# Side-chain replacements in a nanobody against an oyster C-type lectin domain

The target was a C-type lectin domain-containing protein from the oyster family, Ostreidae: MIIAMVYVLLELTAHTRAQYKDIVYLQNNIVESTNSSLSMFDLQEVSLVKCGSLCLLNQCCKEFLYSRHNQRCIGVHFADFQSTSPIISLAFSSFEGMLAYQKGCENGWLKFNGHCYRKSSSKTTWANAKLECQKMCSYLVEIESKEESGWLATTFLDNANCRSDPFFDCTAWTGGNDLDTEGQYKWDHSNTLMSFTNWHYHEPSLGNPNQALNKDCIDMLRDGVWNDRPCSYSNSVICEKSFNKE

The starting binder was a 124-residue nanobody: QVQLVESGGGLVQPGGSLRLSCVASGFTFSDYYYLEMGWFRQAPGKEREGLSLINLGPDSGTSYSDSVKGRFTISRDNAKNTVYLQMNSLKPEDTAVYYCVAWIGRDYEKYDYWGQGTQVTVSS

Predicted starting complex, target first:
Amino acid sequence: MIIAMVYVLLELTAHTRAQYKDIVYLQNNIVESTNSSLSMFDLQEVSLVKCGSLCLLNQCCKEFLYSRHNQRCIGVHFADFQSTSPIISLAFSSFEGMLAYQKGCENGWLKFNGHCYRKSSSKTTWANAKLECQKMCSYLVEIESKEESGWLATTFLDNANCRSDPFFDCTAWTGGNDLDTEGQYKWDHSNTLMSFTNWHYHEPSLGNPNQALNKDCIDMLRDGVWNDRPCSYSNSVICEKSFNKE
Amino acid sequence: QVQLVESGGGLVQPGGSLRLSCVASGFTFSDYYYLEMGWFRQAPGKEREGLSLINLGPDSGTSYSDSVKGRFTISRDNAKNTVYLQMNSLKPEDTAVYYCVAWIGRDYEKYDYWGQGTQVTVSS
Repeated sequence: MIIAMVYVLLELTAHTRAQYKDIVYLQNNIVESTNSSLSMFDLQEVSLVKCGSLCLLNQCCKEFLYSRHNQRCIGVHFADFQSTSPIISLAFSSFEGMLAYQKGCENGWLKFNGHCYRKSSSKTTWANAKLECQKMCSYLVEIESKEESGWLATTFLDNANCRSDPFFDCTAWTGGNDLDTEGQYKWDHSNTLMSFTNWHYHEPSLGNPNQALNKDCIDMLRDGVWNDRPCSYSNSVICEKSFNKE
Repeated sequence: QVQLVESGGGLVQPGGSLRLSCVASGFTFSDYYYLEMGWFRQAPGKEREGLSLINLGPDSGTSYSDSVKGRFTISRDNAKNTVYLQMNSLKPEDTAVYYCVAWIGRDYEKYDYWGQGTQVTVSS
């Protein structure tokens, strides 16, 4: 992997410069970046900096491909998400002579282990939280390690305004649920069974086994352990998106 | 000394309505971000069945079982420290003892407290 800094902010107007100064593109070999690419835009006679600006301004743009030879600029969509823009499939030979520039986390997103994360200030149901993340070409957070769980809690949840008891205060929805089969917990976006869990002591709630009331959705508590709740409850939202190969 | 006292049960004809009340004492709804309350019922010879849940913390939310969704409504009155269950379109199958339940988060544990129950009988 070749890391290169692209000075996208240098070509923007003065009043927008500060908003882009912390964004860095990672330059990669095109073969590794485009094995299953979906194009958002494909432009000719566009400068490198302009190409980077077009991708930066579109939160669904994962990376851009650029050729100095013909100044061709291709924006690449996150493959796992529906886009409101037309999606153009590219032929294998379309990438000859191009370099890939992988976008870092946008303003308002924080990076951890190759993923970008954002917490919403609004609170909503699990289903609406999922839709909110999808509108940003992301998904409700999926937690695969204790380190990830702890970082999320420290970064987004644990703050001076929280009450001392971690239940029901300073919490956020995750993508975890057992909506398909009671007691079988899955991550919604990847559609995979959980192998790592970080339940709070005595969770998930056992409830009355003959009840129709299911606590089918998982939130993260302030200290990074998990709890199950009815999906109809309101909670904060943590969204995730990955620039790594999916 | 957490106590939950149900009231409002009784005899009603099919299609009728009742409103159950659960008055809580020993804690105040406004003092907890980790308070959940709900209604369960138990008919003779059957296991307890969960009917509805309400989140009494700063985040709102309600949940209903399929057997009562659209007919029953859970609500709260913080000033009266009371949770209600409005039961409409009652059926003979709704005949049971109805219990109020509270789950309270303390010291990283969740504790449940149950009321004594109130009888609801739906009969012509």

The site consisted mostly of target loops, including the stretch from R163 to F168, the region around H200 and Y201, and residues P230 to N235. The target's K123, L213 and K215 also lay there. The nanobody met this surface with its three binding loops, CDR1, CDR2 and CDR3, and with part of its framework. Numbering runs sequentially along each chain and does not follow an antibody scheme.

All structures and binding effects here were computed rather than measured, so they are at best reasonable guesses. Each variant was made from the current lead, the best design up to that point.

1. With E109S in CDR3, the binder likely ranked below the starting design. The glutamate had rested against the target's Y201, and with serine the nanobody could not be placed reliably. The shorter side chain may have covered the ring less well, but that explanation remained uncertain.

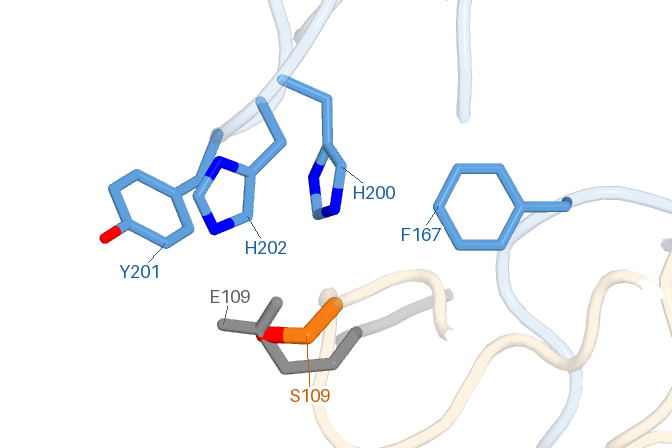
E109S near target F167, H200, Y201 and H202, with the old side chain gray, the new one orange and target residues blue. Dashes in these pictures mark polar contacts in a single prediction; the text goes by what most predictions agree on, which may be fewer bonds.

2. Probably, E36L in CDR1 left the binder holding the target far less tightly. E36 had formed a salt bridge with target K215, and had both hydrogen-bonded to and leaned on target Y233. Leucine can supply neither charge nor a side-chain hydrogen bond, which may be why no dependable pose emerged.

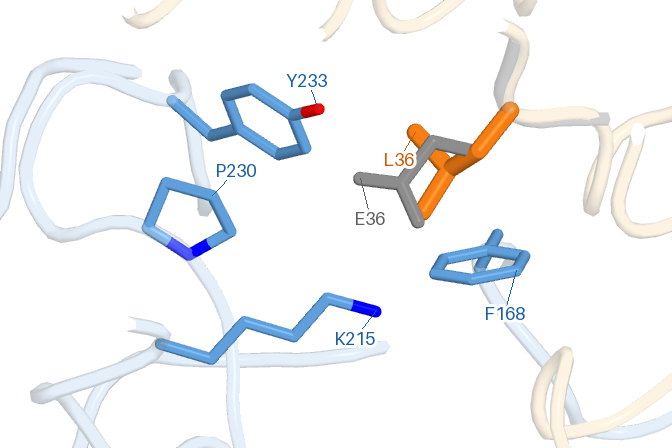
E36L laid onto the earlier design's pose, with target F168, K215, P230 and Y233.

3. Carrying D31G and Y34R in CDR1 and S60R in CDR2, the binder was expected to attach less firmly. D31's backbone had hydrogen-bonded to target R163, while Y34 had bonded to the same arginine and nestled among R163, D165, F167 and F168. S60 had no lasting partner. Losing the aromatic ring was a plausible cause, but the new pose was uncertain and the replacements could not be judged separately.

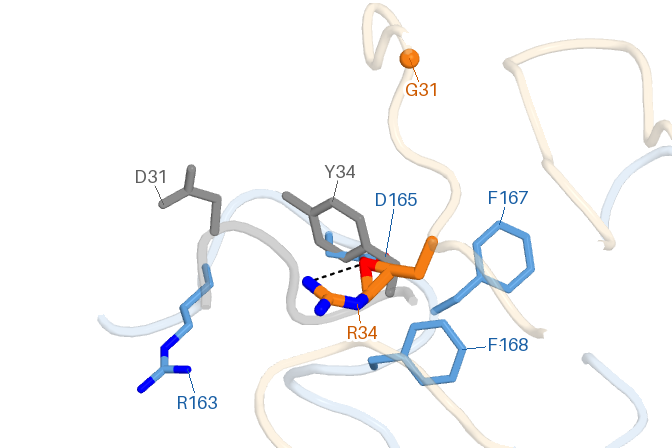
Y34R and D31G with target R163, D165, F167 and F168.

4. With Y32I in CDR1, D59N in CDR2 and E109R in CDR3, the binder likely ranked far above the starting design, and it became the current lead. Position 59 traded a salt bridge with target K123 for hydrogen bonds to T171 and the backbone of S234, a role suited to asparagine's amide, which can both donate and accept. Y32 had only grazed target R163, and neither I32 nor R109 kept a steady contact. The pose also shifted. Binder P58 met target F168 and K123, and the backbone of binder S60 bonded to S234. Meanwhile, binder E36 lost its bridge to K215, S65 left A212, and Y108 lost its backbone bond to H200. No single replacement could be credited.

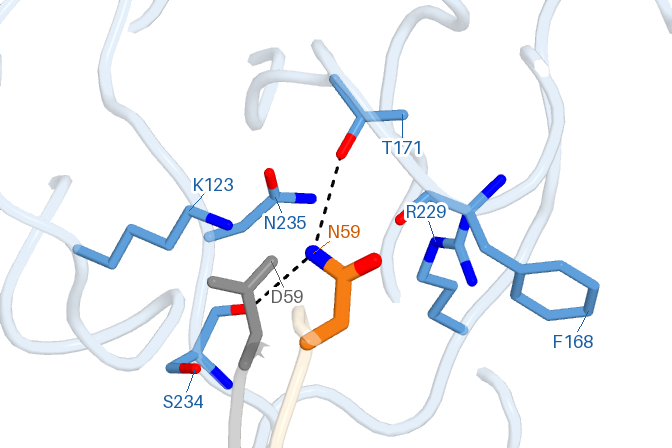
D59N with target K123, F168, T171, R229, S234 and N235.

5. P58G in CDR2 probably left the binder gripping far less tightly than the current lead. The proline had sat against target F168, with its backbone hydrogen-bonded to K123. The glycine variant had no trustworthy placement, perhaps because it removed a nonpolar surface and loosened the loop at once.

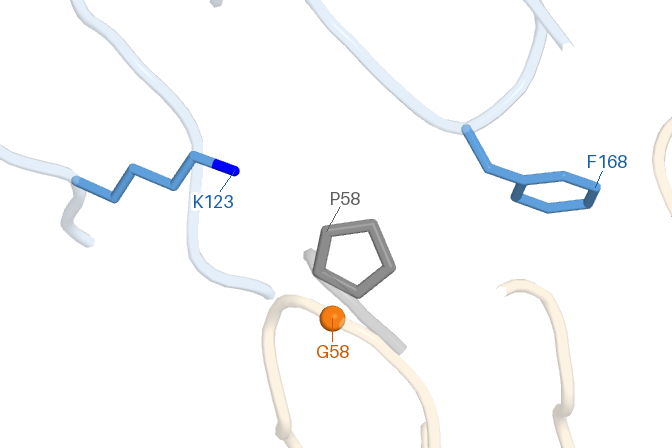
P58G laid onto the earlier design's pose, with target K123 and F168.

6. Carrying N55I in CDR2, the binder was predicted to attach far less firmly. N55 had lain against target Y233, whereas the isoleucine variant could not be positioned with confidence. A greasier side chain might seem a good neighbor for an aromatic ring, but its branched shape or lack of polarity apparently did not suit this spot.

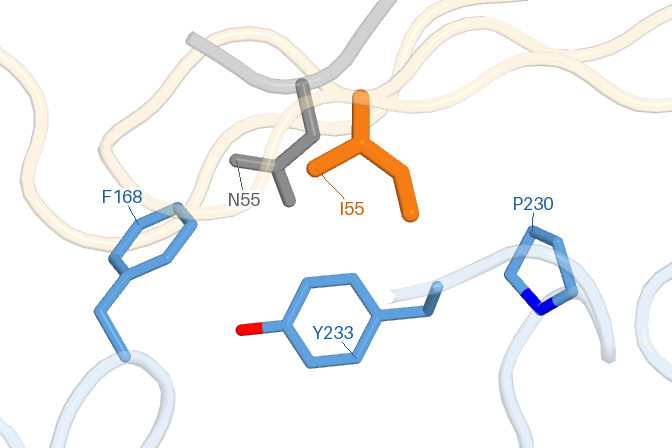
N55I with target F168, P230 and Y233.

7. With Y33P in CDR1, the binder likely ranked alongside the current lead, which stayed in place. The tyrosine had leaned on target R163, and proline touched F168 instead. Binder E36 and K110 gained salt bridges to target K215 and E203, respectively, and binder S63 bonded to the backbone of L213. These added contacts brought no clear predicted advantage.

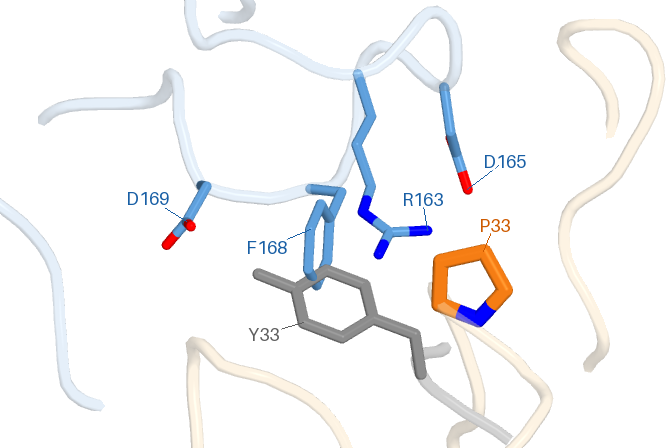
Y33P with target R163, D165, F168 and D169.

8. Probably, N55Q left the binder bound much less tightly. Glutamine kept the amide of the asparagine that had met target Y233, yet the complex had no convincing arrangement. The side chain was just one carbon longer, suggesting that an amide was not enough without the matching reach.

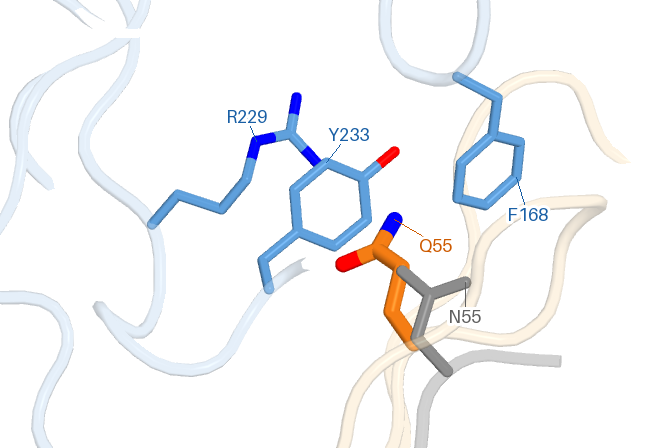
N55Q with target F168, R229 and Y233.

9. Carrying Y33Q in CDR1 with S60N and G61Y in CDR2, the binder was expected to hold on far less firmly. Y33 had contacted target R163, S60 had hydrogen-bonded through its backbone to S234, and G61 had brushed S232 and Y233. The new placement was unresolved. A bulky tyrosine at 61 may have disturbed the neighboring backbone pairing, though any of the replacements could have contributed.

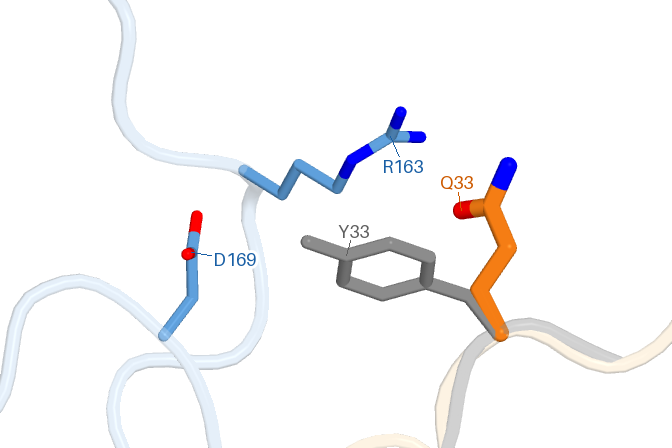
Y33Q laid onto the earlier design's pose, with target R163 and D169.

10. With N55V, the binder likely ranked far below the current lead. Valine is close to asparagine in size, but putting it beside target Y233 left the pose in doubt. Together with isoleucine and glutamine, this suggested that excess bulk was not the only problem at this position.

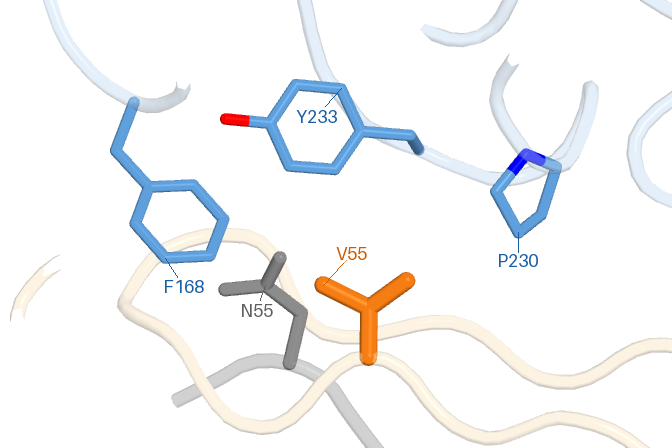
N55V with target F168, P230 and Y233.

11. Together, Y33G in CDR1, N59G in CDR2 and D107G in CDR3 probably left the binder attached less tightly. G33 only skimmed target R163, D165 and F168, G59 lacked the asparagine's bonds to T171 and S234, and position 107 stayed at the fringe. Binder Y34 gained contacts with D165 and F167, and E36 regained K215, but P58 and S60 lost backbone bonds to K123 and S234. The losses around CDR2 may have outweighed the gains in CDR1.

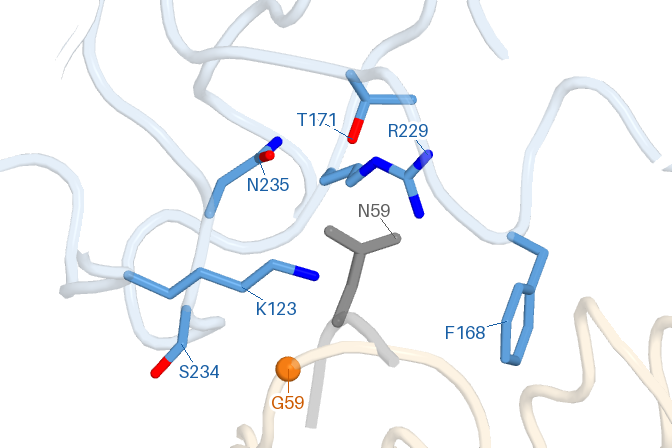
N59G with target K123, F168, T171, R229, S234 and N235.

12. Carrying N55D and P58E in CDR2 and G105L in CDR3, the binder was predicted to attach far less firmly. N55 and P58 had rested on target Y233 and F168, while G105 had scarcely reached D165. No reliable complex emerged. Placing negative charges against aromatic surfaces may have been costly, although none of these replacements was tried alone.

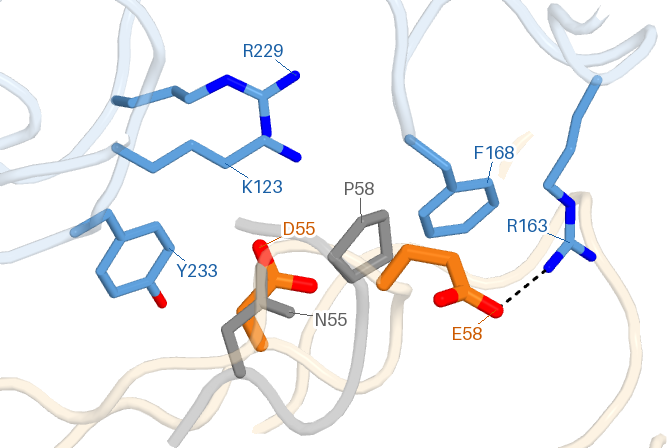
P58E and N55D with target K123, R163, F168, R229 and Y233.

13. With L53V in CDR2, the binder likely fell far behind the current lead. L53 had made a hydrophobic contact with L213, in a helical part of the target. Valine is also nonpolar but is shorter and branches nearer the backbone, so it may have failed to span the gap. The pose was too uncertain to confirm this.

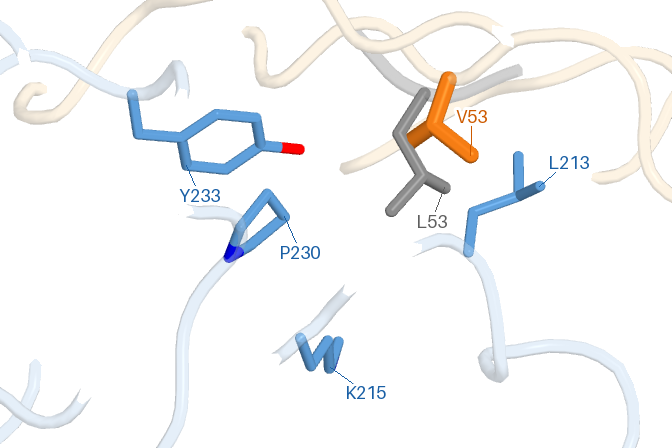
L53V with target L213, K215, P230 and Y233.

14. Probably, E36D left the binder holding on much less tightly. In the current lead, E36 lay against target Y233 and hydrogen-bonded to it. Aspartate preserved the charge on a shorter side chain but gave no credible placement. Read alongside E36L, this implied a need for both the carboxylate and its reach.

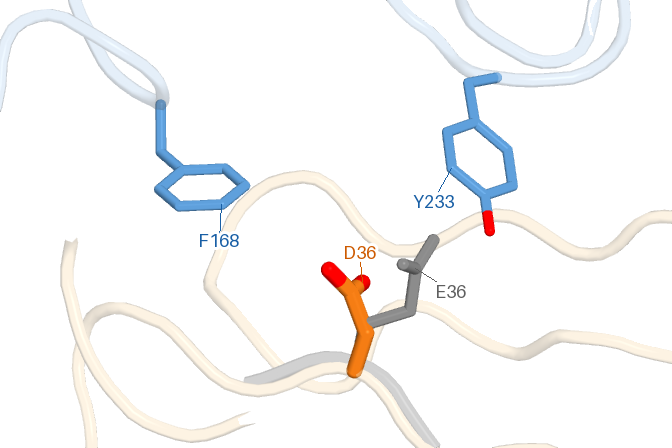
E36D laid onto the earlier design's pose, with target F168 and Y233.

15. Carrying Y33G alone, the binder was expected to attach more firmly, and it became the current lead. The tyrosine's packing against target R163 gave way to glancing contacts. Binder Y34 gained a backbone hydrogen bond to D165 and settled against F167, and E36 recovered its bridge to K215, although P58 lost its bond to K123. Removing the large ring may have let CDR1 seat better. This also pointed to N59G, D107G or both as the liability in variant 11.

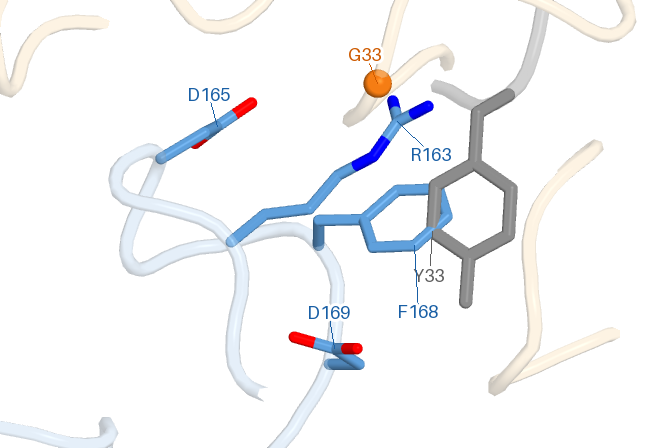
Y33G with target R163, D165, F168 and D169.

16. With G33T, the binder likely ranked level with the current lead, so glycine was kept. Threonine hydrogen-bonded to target D165, which glycine had only brushed, without a clear net benefit. Position 33 thus seemed to favor a small residue, though not necessarily glycine. Proline's backbone constraint may have offset its small size in variant 7.

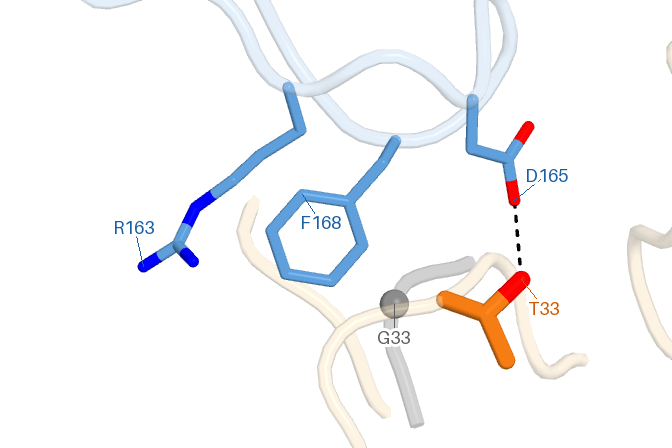
G33T with target R163, D165 and F168.

The best design overall was variant 15, which carried Y32I, Y33G, D59N and E109R. It had a confidently modelled interface and was predicted to rank far above the start.

Its sequence was: QVQLVESGGGLVQPGGSLRLSCVASGFTFSDIGYLEMGWFRQAPGKEREGLSLINLGPNSGTSYSDSVKGRFTISRDNAKNTVYLQMNSLKPEDTAVYYCVAWIGRDYRKYDYWGQGTQVTVSS

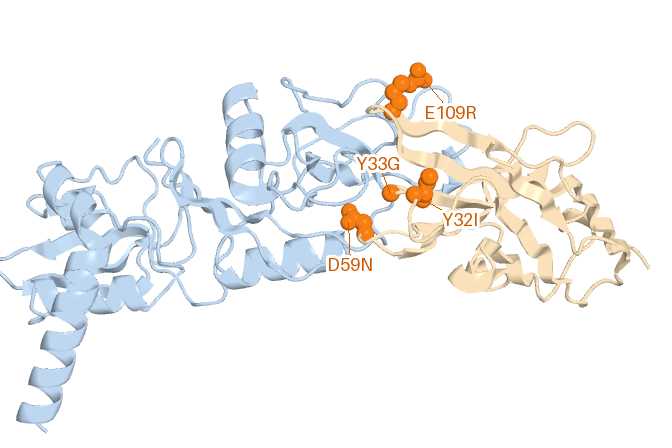
The whole final complex, with the target pale blue, the binder pale orange and the side chains that differ from the start as orange spheres.

Against this target, the predictions favored a precise fit around Y233, L213 and F168. On the binder, that meant a glutamate at 36 to reach Y233 and K215, a leucine at 53 against L213, a compact, polar asparagine at 55 against Y233, and a proline at 58 against F168. In the best design, binder N59 also hydrogen-bonded to target K123, T171 and N235, while the backbones of S60 and T62 held S234 and S232.

Around that core, the predictions favored glycine or threonine at binder position 33, beside an aromatic Y34 resting on target F167. CDR3 supplied Y108 against target P166 and H200, R109 against Y201, and K110 paired with E203, though the individual worth of these side chains was not isolated.

The changes to avoid were those that altered length, branching or polarity at binder positions 36, 53 and 55, or removed the proline at 58. Even conservative replacements such as E36D, L53V and N55Q brought large predicted losses in binding.